# Tuning an antibody against a LysR family regulator

Our target is a regulatory helix-turn-helix protein of the LysR family, from Stella, and the sequence may cover just one of its domains.

Target sequence: MPSDEDAIRQQLRQRNLEAFRIVCETGSVTRAAERLKLSQPAVSQLIARIERSFGLRLFDRGLGRRLEATPAARALYLDVCRTLDAMARLEAAAVSLAKTRPAVKAGYGSDLSFYGD

Starting antibody Fv: VH: EVQLQESGPSLVKPSQTLSLTCSVTGDSITFGLWSWIRKFPGNKLEYMGYILSSGWTFYHPSLKSRISITRDTSKNQYYLQLNSVTTEDTATYYCARGLLDYWGQGTSVTVSS VL: DIVLTQSPATLSVTPGDSVSLSCRASQSISSYLHWYQQKSHESPRLLIKYASTLESGIPSRFSGSGSGTDFTLSINSVETEDFGMYFCQQFKTLPFTFGGGTKLEIK

A model of the two together, with the target as the first chain:
């Protein structure tokens, strides 16, 4: 049972979601760390923090060989994939809009569409 | 460039097992979600299921008793087994990546005596 | 399962016409819908992702709109290479499902 929706929101960062996705897909903190260019302890800490904040057991760590996704993690996996895709779509849209923006007007600067870089 | 290629028999007899291979190039099946879809005569598409390299699968409920999806990450391939086929399993079979952004060419399978 | 109903089943048009294809979901799927084109003897080709985002390499005469249960694929000024089958597909819940298709054919 999630006991604090604010704690869950704090863990909905892209890096946290990416780590969760890759551990689901590979069963491996090592492979997630390599893909994300993070240390294994950093990924392990991200996963542990997500589990505490969600109030859910997401991976089985019994013998410590390979992580296996629990039914709860499997249920969240598709939502996480779509969320990360939406973030990527937002980034692509912003990049595209930046390439098509008119040149920034010099001078008076009263127009809210004016953004200096 | 990501490419997926289905391979396997084009003719299977009723009651036998259909076995297909999806060979992936340009991406690693260690990551992501890897699917099988089929298209029946008459243009009806059915999502069959997926596998993650961790071994977790999803199967369409109507196929759950007959379907098996497996993988071999060292070959960068994943596989479909469909047991006890009937003529109603005649279809074009596709493998596809992720939320279905890349599809293989498809392989036509006929189930007939 | 979420049922996607596409209409019309067949749409006969002359090149240069503008057309709209409908896909209706049996329950809300937010914007989790893709549009595909499939020509004879080819695999499906992704046209529109997430209901309205044009896939890279797809001509700008294609566009998608809608959210929730009602979705539209629009083709502005149909060209001869556009004739073929069009499918919608939802990816909000498993199993993913497809519409029955709309055949776009020359009048």
């Amino acid at each position: 049972m999630p006991s604090d929706e604010d704690a869950i929101r704090q863990q909905l960062r892209q890096r946290n979601l990416e780590a969760f996705r890759i551990v689901c897909e590979t069963g491996s903190v090592t492979r997630a760390a390599e893909r994300l260019k993070l240390s294994q302890p950093a990924v392990s800490q991200l996963i542990a923090r997500i589990e505490r904040s969600f109030g859910l057991r997401l991976f089985d760590r019994g013998l410590g060989r390979r992580l296996e996704a629990t039914p709860a993690a499997r249920a969240l996996y598709l939502d996480v994939c779509r969320t990360l895709d939406a973030m990527a779509r937002l980034e692509a849209a912003a990049v595209s809009l930046a390439k098509t923006r008119p040149a920034v007007k010099a001078g008076y600067g009263s127009d809210l569409s004016f953004y200096g870089d | 460039e990501v490419q997926l290629q289905e391979s396997g028999p084009s003719l299977v007899k009723p009651s036998q097992t259909l076995s297909l291979t999806c060979s992936v190039t340009g991406d690693s099946i260690t990551f992501g979600l890897w699917s099988w879809i089929r298209k029946f005569p008459g243009n009806k598409l059915e999502y069959m299921g997926y596998i993650l390299s961790s071994g977790w699968t999803f199967y369409h409920p109507s196929l759950k008793s007959r379907i098996s999806i497996t993988r071999d990450t060292s070959k960068n391939q994943y596989y479909l087994q469909l047991n006890s086929v009937t003529t109603e399993d005649t279809a074009t079979y596709y493998c596809a990546r992720g939320l279905l952004d890349y599809w293989g060419q498809g392989t036509s399978v006929t189930v007939s005596s | 399962d979420i049922v996607l109903t596409q209409s019309p089943a067949t749409l006969s048009v002359t090149p240069g016409d503008s057309v709209s294809l409908s896909c209706r979901a049996s329950q809300s799927i937010s914007s989790y819908l893709h549009w595909y084109q499939q020509k004879s003897h080819e695999s499906p080709r992704l046209l529109i992702k997430y209901a309205s985002t044009l896939e890279s390499g797809i001509p700008s005469r294609f566009s998608g709109s809608g959210s929730g249960t009602d979705f539209t694929l629009s083709i502005n000024s149909v060209e001869t290479e556009d004739f073929g089958m069009y499918f919608c597909q939802q990816f909000k819940t498993l199993p993913f499902t497809f519409g029955g298709g709309t055949k776009l054919e020359i009048k």

The site is mostly helical. One patch runs from target I22 to R35, with R66 on a strand nearby, and another runs from R74 to R89. Both mix arginines with hydrophobic and acidic residues.

Every structure and binding change we discuss is a computed prediction, not an experimental observation. Residues are numbered sequentially along each chain, and we compare each mutant with the working design, the best one so far.

## Heavy-chain L33F

We begin with heavy-chain L33F, and predicted affinity increases. The leucine, in CDR-H1, only grazes target Y77, whereas phenylalanine rests against it. The larger ring probably fills space that leucine leaves open. Elsewhere, heavy-chain R71 is no longer close to the like charge of target R66. This mutant becomes the working design.

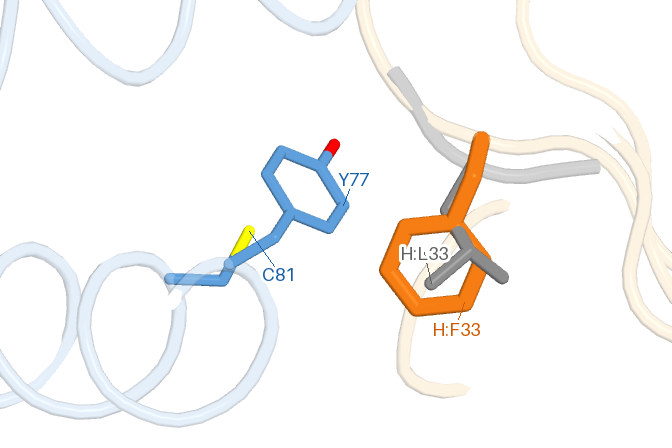
Heavy-chain L33F beside target Y77 and C81, with the old side chain gray, the new one orange and target residues blue. Dashes in these pictures mark polar contacts in a single prediction; the description keeps to bonds found in a majority of the models.

## Light-chain P95A

With light-chain P95A, predicted affinity stays about the same. Neither residue at this CDR-L3 position makes steady contact with the target. A few contacts shift elsewhere, including the loss of one between light-chain F96 and target L78, with little net effect. We keep proline.

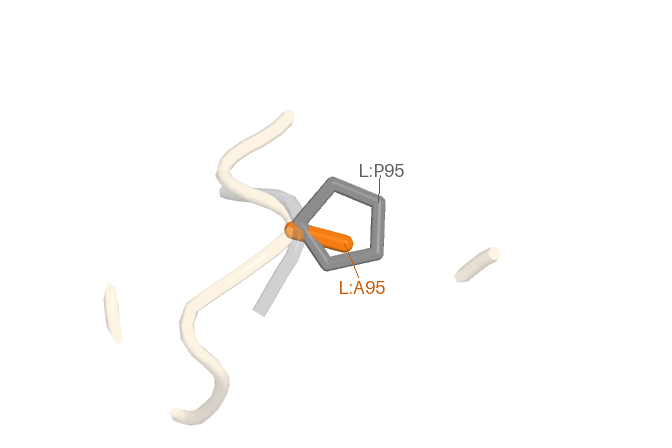
Light-chain P95A, with no target residue near enough to draw.

## Heavy-chain L52F

Heavy-chain L52F decreases predicted affinity sharply. This CDR-H2 leucine nestles against target C24, E25 and Y77. With phenylalanine, the antibody cannot be placed reliably, so we have no new contacts to read. The ring may be too bulky for the space, and leucine stays.

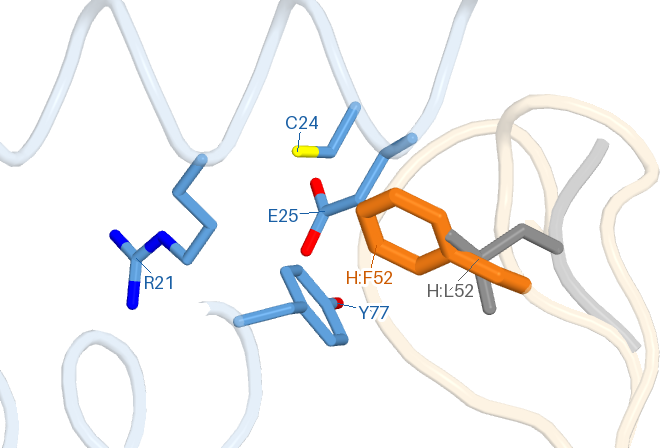
Heavy-chain L52F laid onto the earlier design's pose, near target C24, E25 and Y77.

## Heavy-chain S54H

For heavy-chain S54H, predicted affinity decreases. The CDR-H2 serine hydrogen-bonds to the backbone of target C24, pairs backbone to backbone with E25 and touches T26. Histidine gives up the C24 bond, keeps the rest, reaches G27 and hydrogen-bonds to R66 and E68. Notice that added contacts need not help: perhaps a large side chain sits awkwardly here. We retain serine.

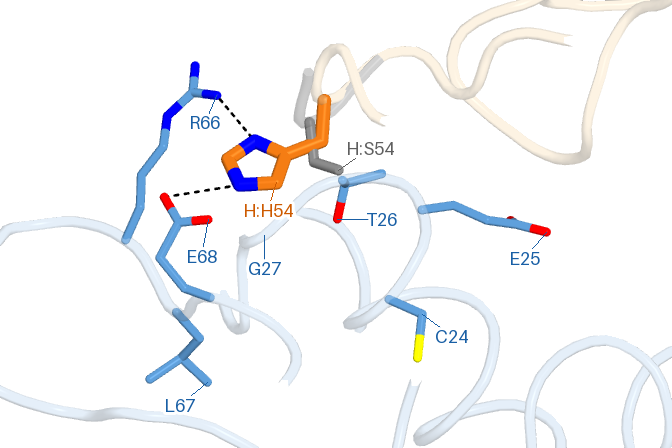
Heavy-chain S54H among target C24 to G27, R66 and E68.

## Heavy-chain L52G

Next is heavy-chain L52G, where predicted affinity decreases steeply. Glycine removes the side chain that meets target C24, E25 and Y77, and the modelled binding arrangement becomes uncertain. A cavity or a looser loop could be responsible. The change is dropped.

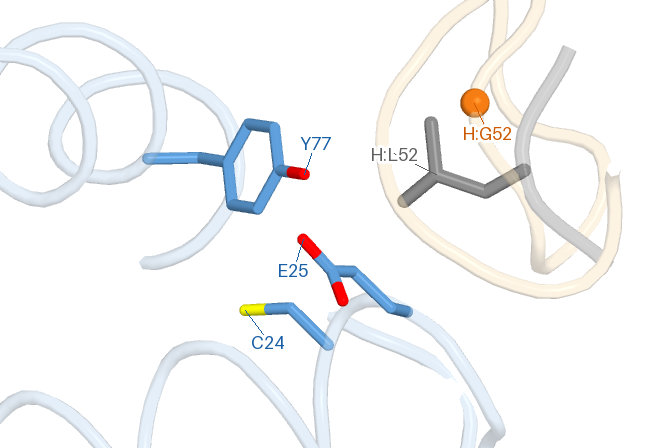
Heavy-chain L52G near target C24, E25 and Y77.

## Heavy-chain L52W

Heavy-chain L52W brings a large decrease in predicted affinity. Again, no trustworthy placement emerges to compare with leucine's fit against target C24, E25 and Y77. Both aromatic rings and glycine fare badly, which suggests a space that needs filling but has limited room. Leucine remains.

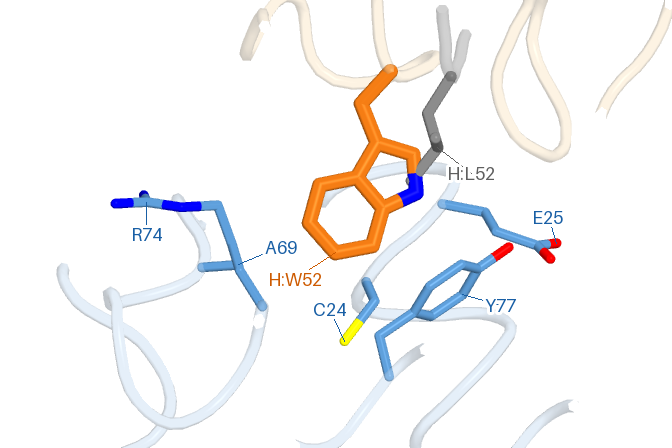
Heavy-chain L52W with target C24, E25, R74 and Y77.

## Heavy-chain G32R

When we make heavy-chain G32R, predicted affinity increases. Glycine and arginine both hydrogen-bond to target E25 through the CDR-H1 backbone. Arginine also puts positive charge near target R35, and heavy-chain R71 is back near target R66. Both should be unfavorable, so the contacts do not explain the gain. Replacing flexible glycine may steady the loop. We carry R32 forward.

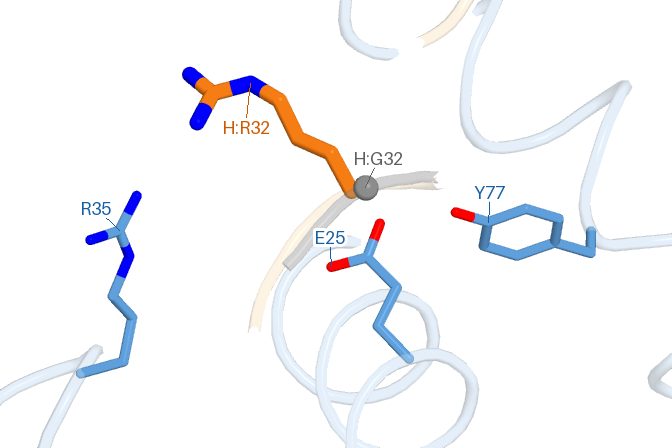
Heavy-chain G32R near target E25, R35 and Y77.

## Heavy-chain S53R

Predicted affinity decreases with heavy-chain S53R. This CDR-H2 serine holds the backbone of target E25 with both its own backbone and its hydroxyl. Arginine keeps the backbone pairing and touches target T26, but loses the hydroxyl bond and lands near R31 and R66. The lost bond and charge repulsion probably both cost something, so serine stays.

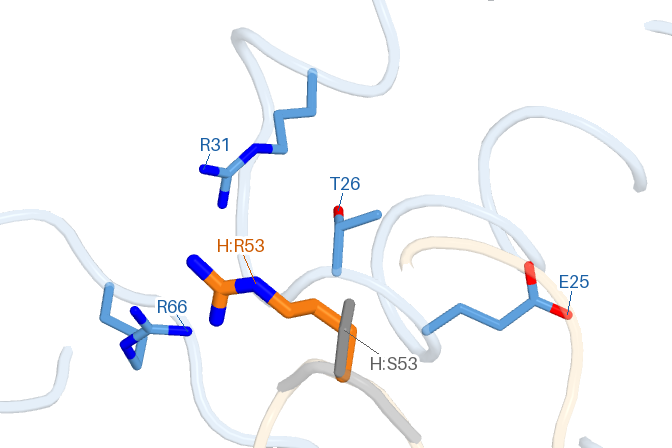
Heavy-chain S53R among target E25, T26, R31 and R66.

## Heavy-chain F31Y

Heavy-chain F31Y leaves predicted affinity essentially unchanged. Either ring, projecting from CDR-H1, lies against target I22, T26 and R35, and the added hydroxyl finds no hydrogen-bond partner on the target. We keep phenylalanine.

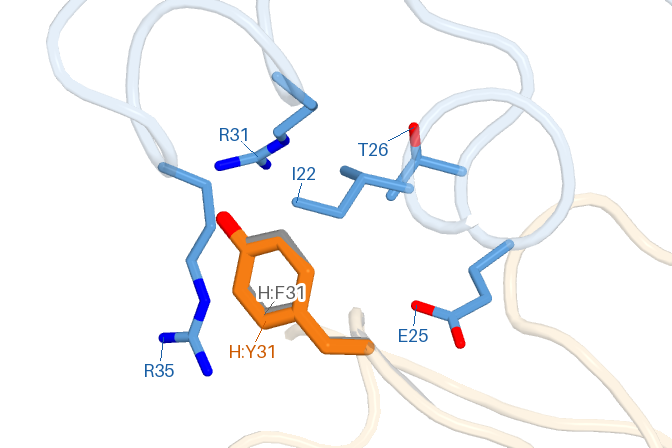
Heavy-chain F31Y beside target I22, T26 and R35.

## Heavy-chain L99F

Now take heavy-chain L99F: predicted affinity increases. The CDR-H3 leucine only brushes target L78, R82 and D85, while phenylalanine settles against L78, C81 and R82. A broad hydrophobic ring seems to suit this helix face, enough to outweigh a lost backbone hydrogen bond from light-chain K92 to target R82. F99 joins the working design.

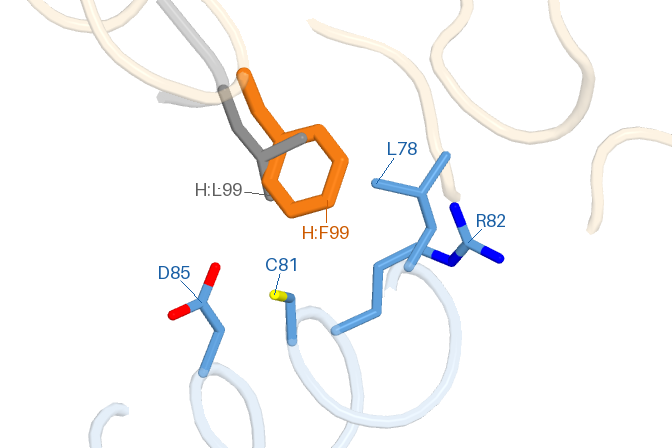
Heavy-chain L99F against target L78, C81, R82 and D85.

## Light-chain Y32M

After light-chain Y32M, predicted affinity holds roughly steady. Methionine leans on target R82 as the CDR-L1 tyrosine does, so this contact apparently needs no aromatic ring. Tyrosine stays in place.

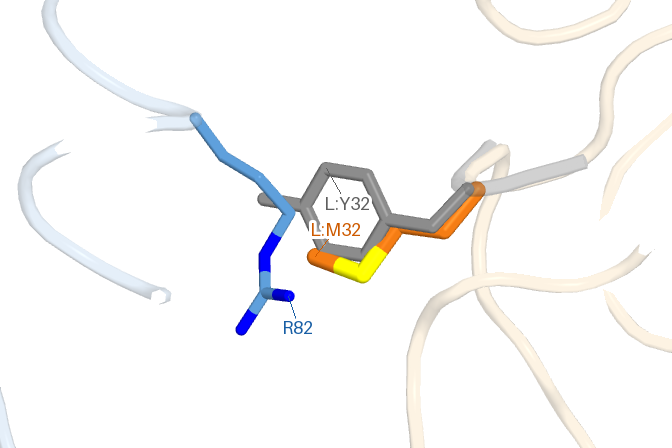
Light-chain Y32M next to target R82.

## Heavy-chain L52V

Heavy-chain L52V makes little difference to predicted affinity. Valine loses leucine's contact with target C24 but still meets E25 and Y77. Set beside the glycine and aromatic mutants, this points to a preference for a medium-sized aliphatic side chain. We continue with leucine.

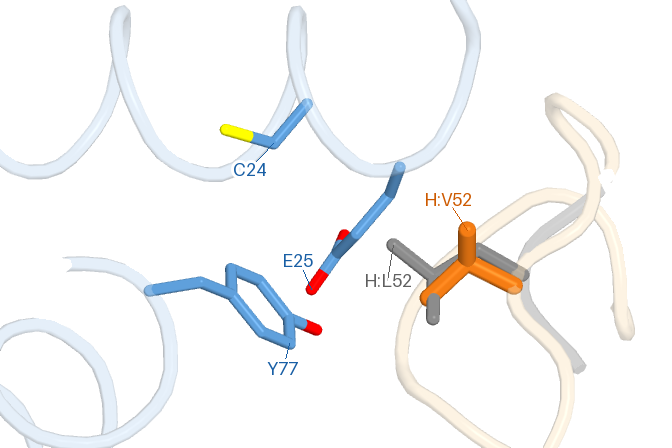
Heavy-chain L52V near target C24, E25 and Y77.

## Heavy-chain R32N

With heavy-chain R32N, predicted affinity barely moves. The backbone bond to target E25 survives, and the like-charge pairing with R35 disappears. The earlier gain therefore seems not to need arginine's charge, and may come from having a side chain at all. R32 remains.

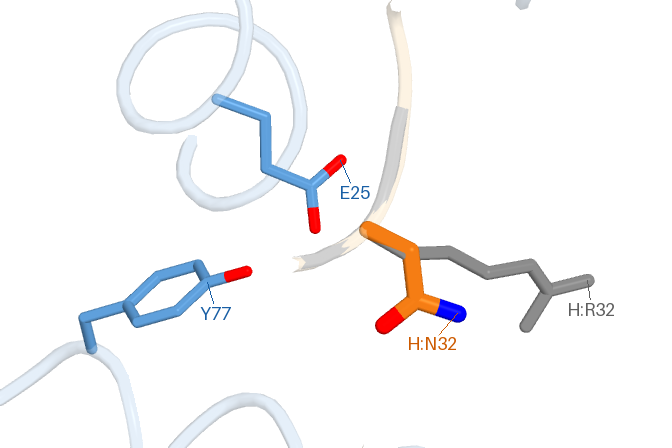
Heavy-chain R32N near target E25 and Y77.

## Light-chain T53D

Light-chain T53D gives no clear change in predicted affinity. The CDR-L2 threonine touches target R89, and aspartate forms a salt bridge with it. The cost of stripping water from the charges may cancel their attraction. We keep threonine.

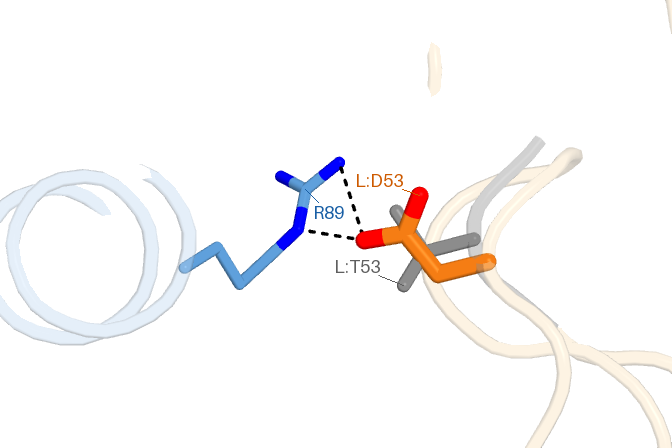
Light-chain T53D facing target R89.

## Heavy-chain T30H

Predicted affinity is much the same with heavy-chain T30H. Histidine preserves the CDR-H1 threonine's contact with target R31 and adds a hydrogen bond to it, which may be worth little in competition with water. The change is not adopted.

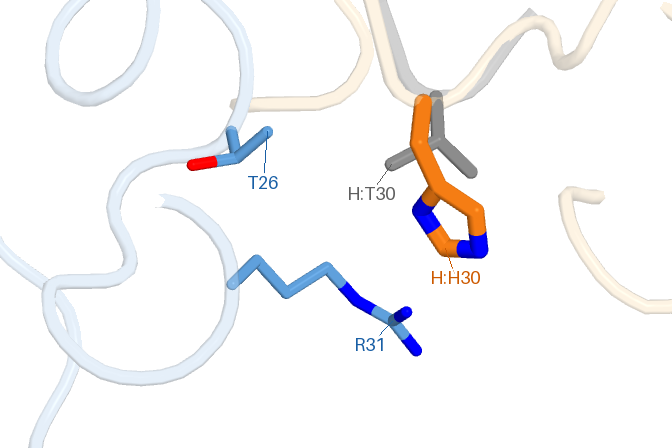
Heavy-chain T30H beside target T26 and R31.

## Heavy-chain S54P

For heavy-chain S54P, predicted affinity remains about level. Proline rests against target E25 and T26 but loses serine's hydrogen bonds to C24 and E25, and heavy-chain S53 loses its backbone pairing with E25. Loop rigidity and small contacts gained nearby may compensate. Because proline also lacks the C24 bond, that loss alone is unlikely to explain histidine's decrease; size fits both results better. Serine stays.

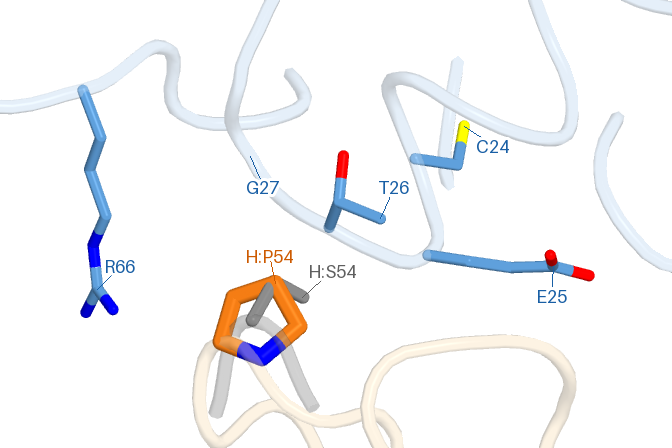
Heavy-chain S54P near target C24 to G27 and R66.

## The overall best design

The best design carries heavy-chain G32R+L33F+L99F and the original light chain. Its predicted affinity shows a large increase over the start, and its interface is modelled with confidence.

Final sequences: VH: EVQLQESGPSLVKPSQTLSLTCSVTGDSITFRFWSWIRKFPGNKLEYMGYILSSGWTFYHPSLKSRISITRDTSKNQYYLQLNSVTTEDTATYYCARGFLDYWGQGTSVTVSS VL: DIVLTQSPATLSVTPGDSVSLSCRASQSISSYLHWYQQKSHESPRLLIKYASTLESGIPSRFSGSGSGTDFTLSINSVETEDFGMYFCQQFKTLPFTFGGGTKLEIK

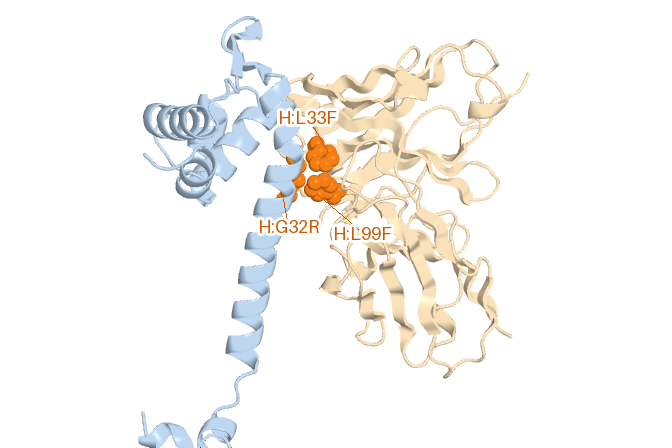
The whole final complex, with the target pale blue, the antibody pale orange and side chains that differ from the start as orange spheres.

## What this target wants

The predictions favor phenylalanine at heavy-chain 33 and 99, covering target Y77, L78, C81 and R82. At heavy-chain 52 they favor leucine or valine, and argue strongly against aromatic rings or glycine.

Around target E25, they favor serine at heavy-chain 53, a compact serine or proline at 54, and arginine or asparagine over glycine at 32. Avoid arginine at 53 and histidine at 54. Either phenylalanine or tyrosine serves at heavy-chain 31, against target I22, T26 and R35.

The light chain supports the interface through Y32, Y50 and F91 around target R82, D85 and R89, and through L94 and F96 at target L78, though of these only Y32 is varied here. New polar bonds to target R31 or R89 bring no clear predicted benefit. The models instead favor filling loose hydrophobic contacts with a side chain that fits.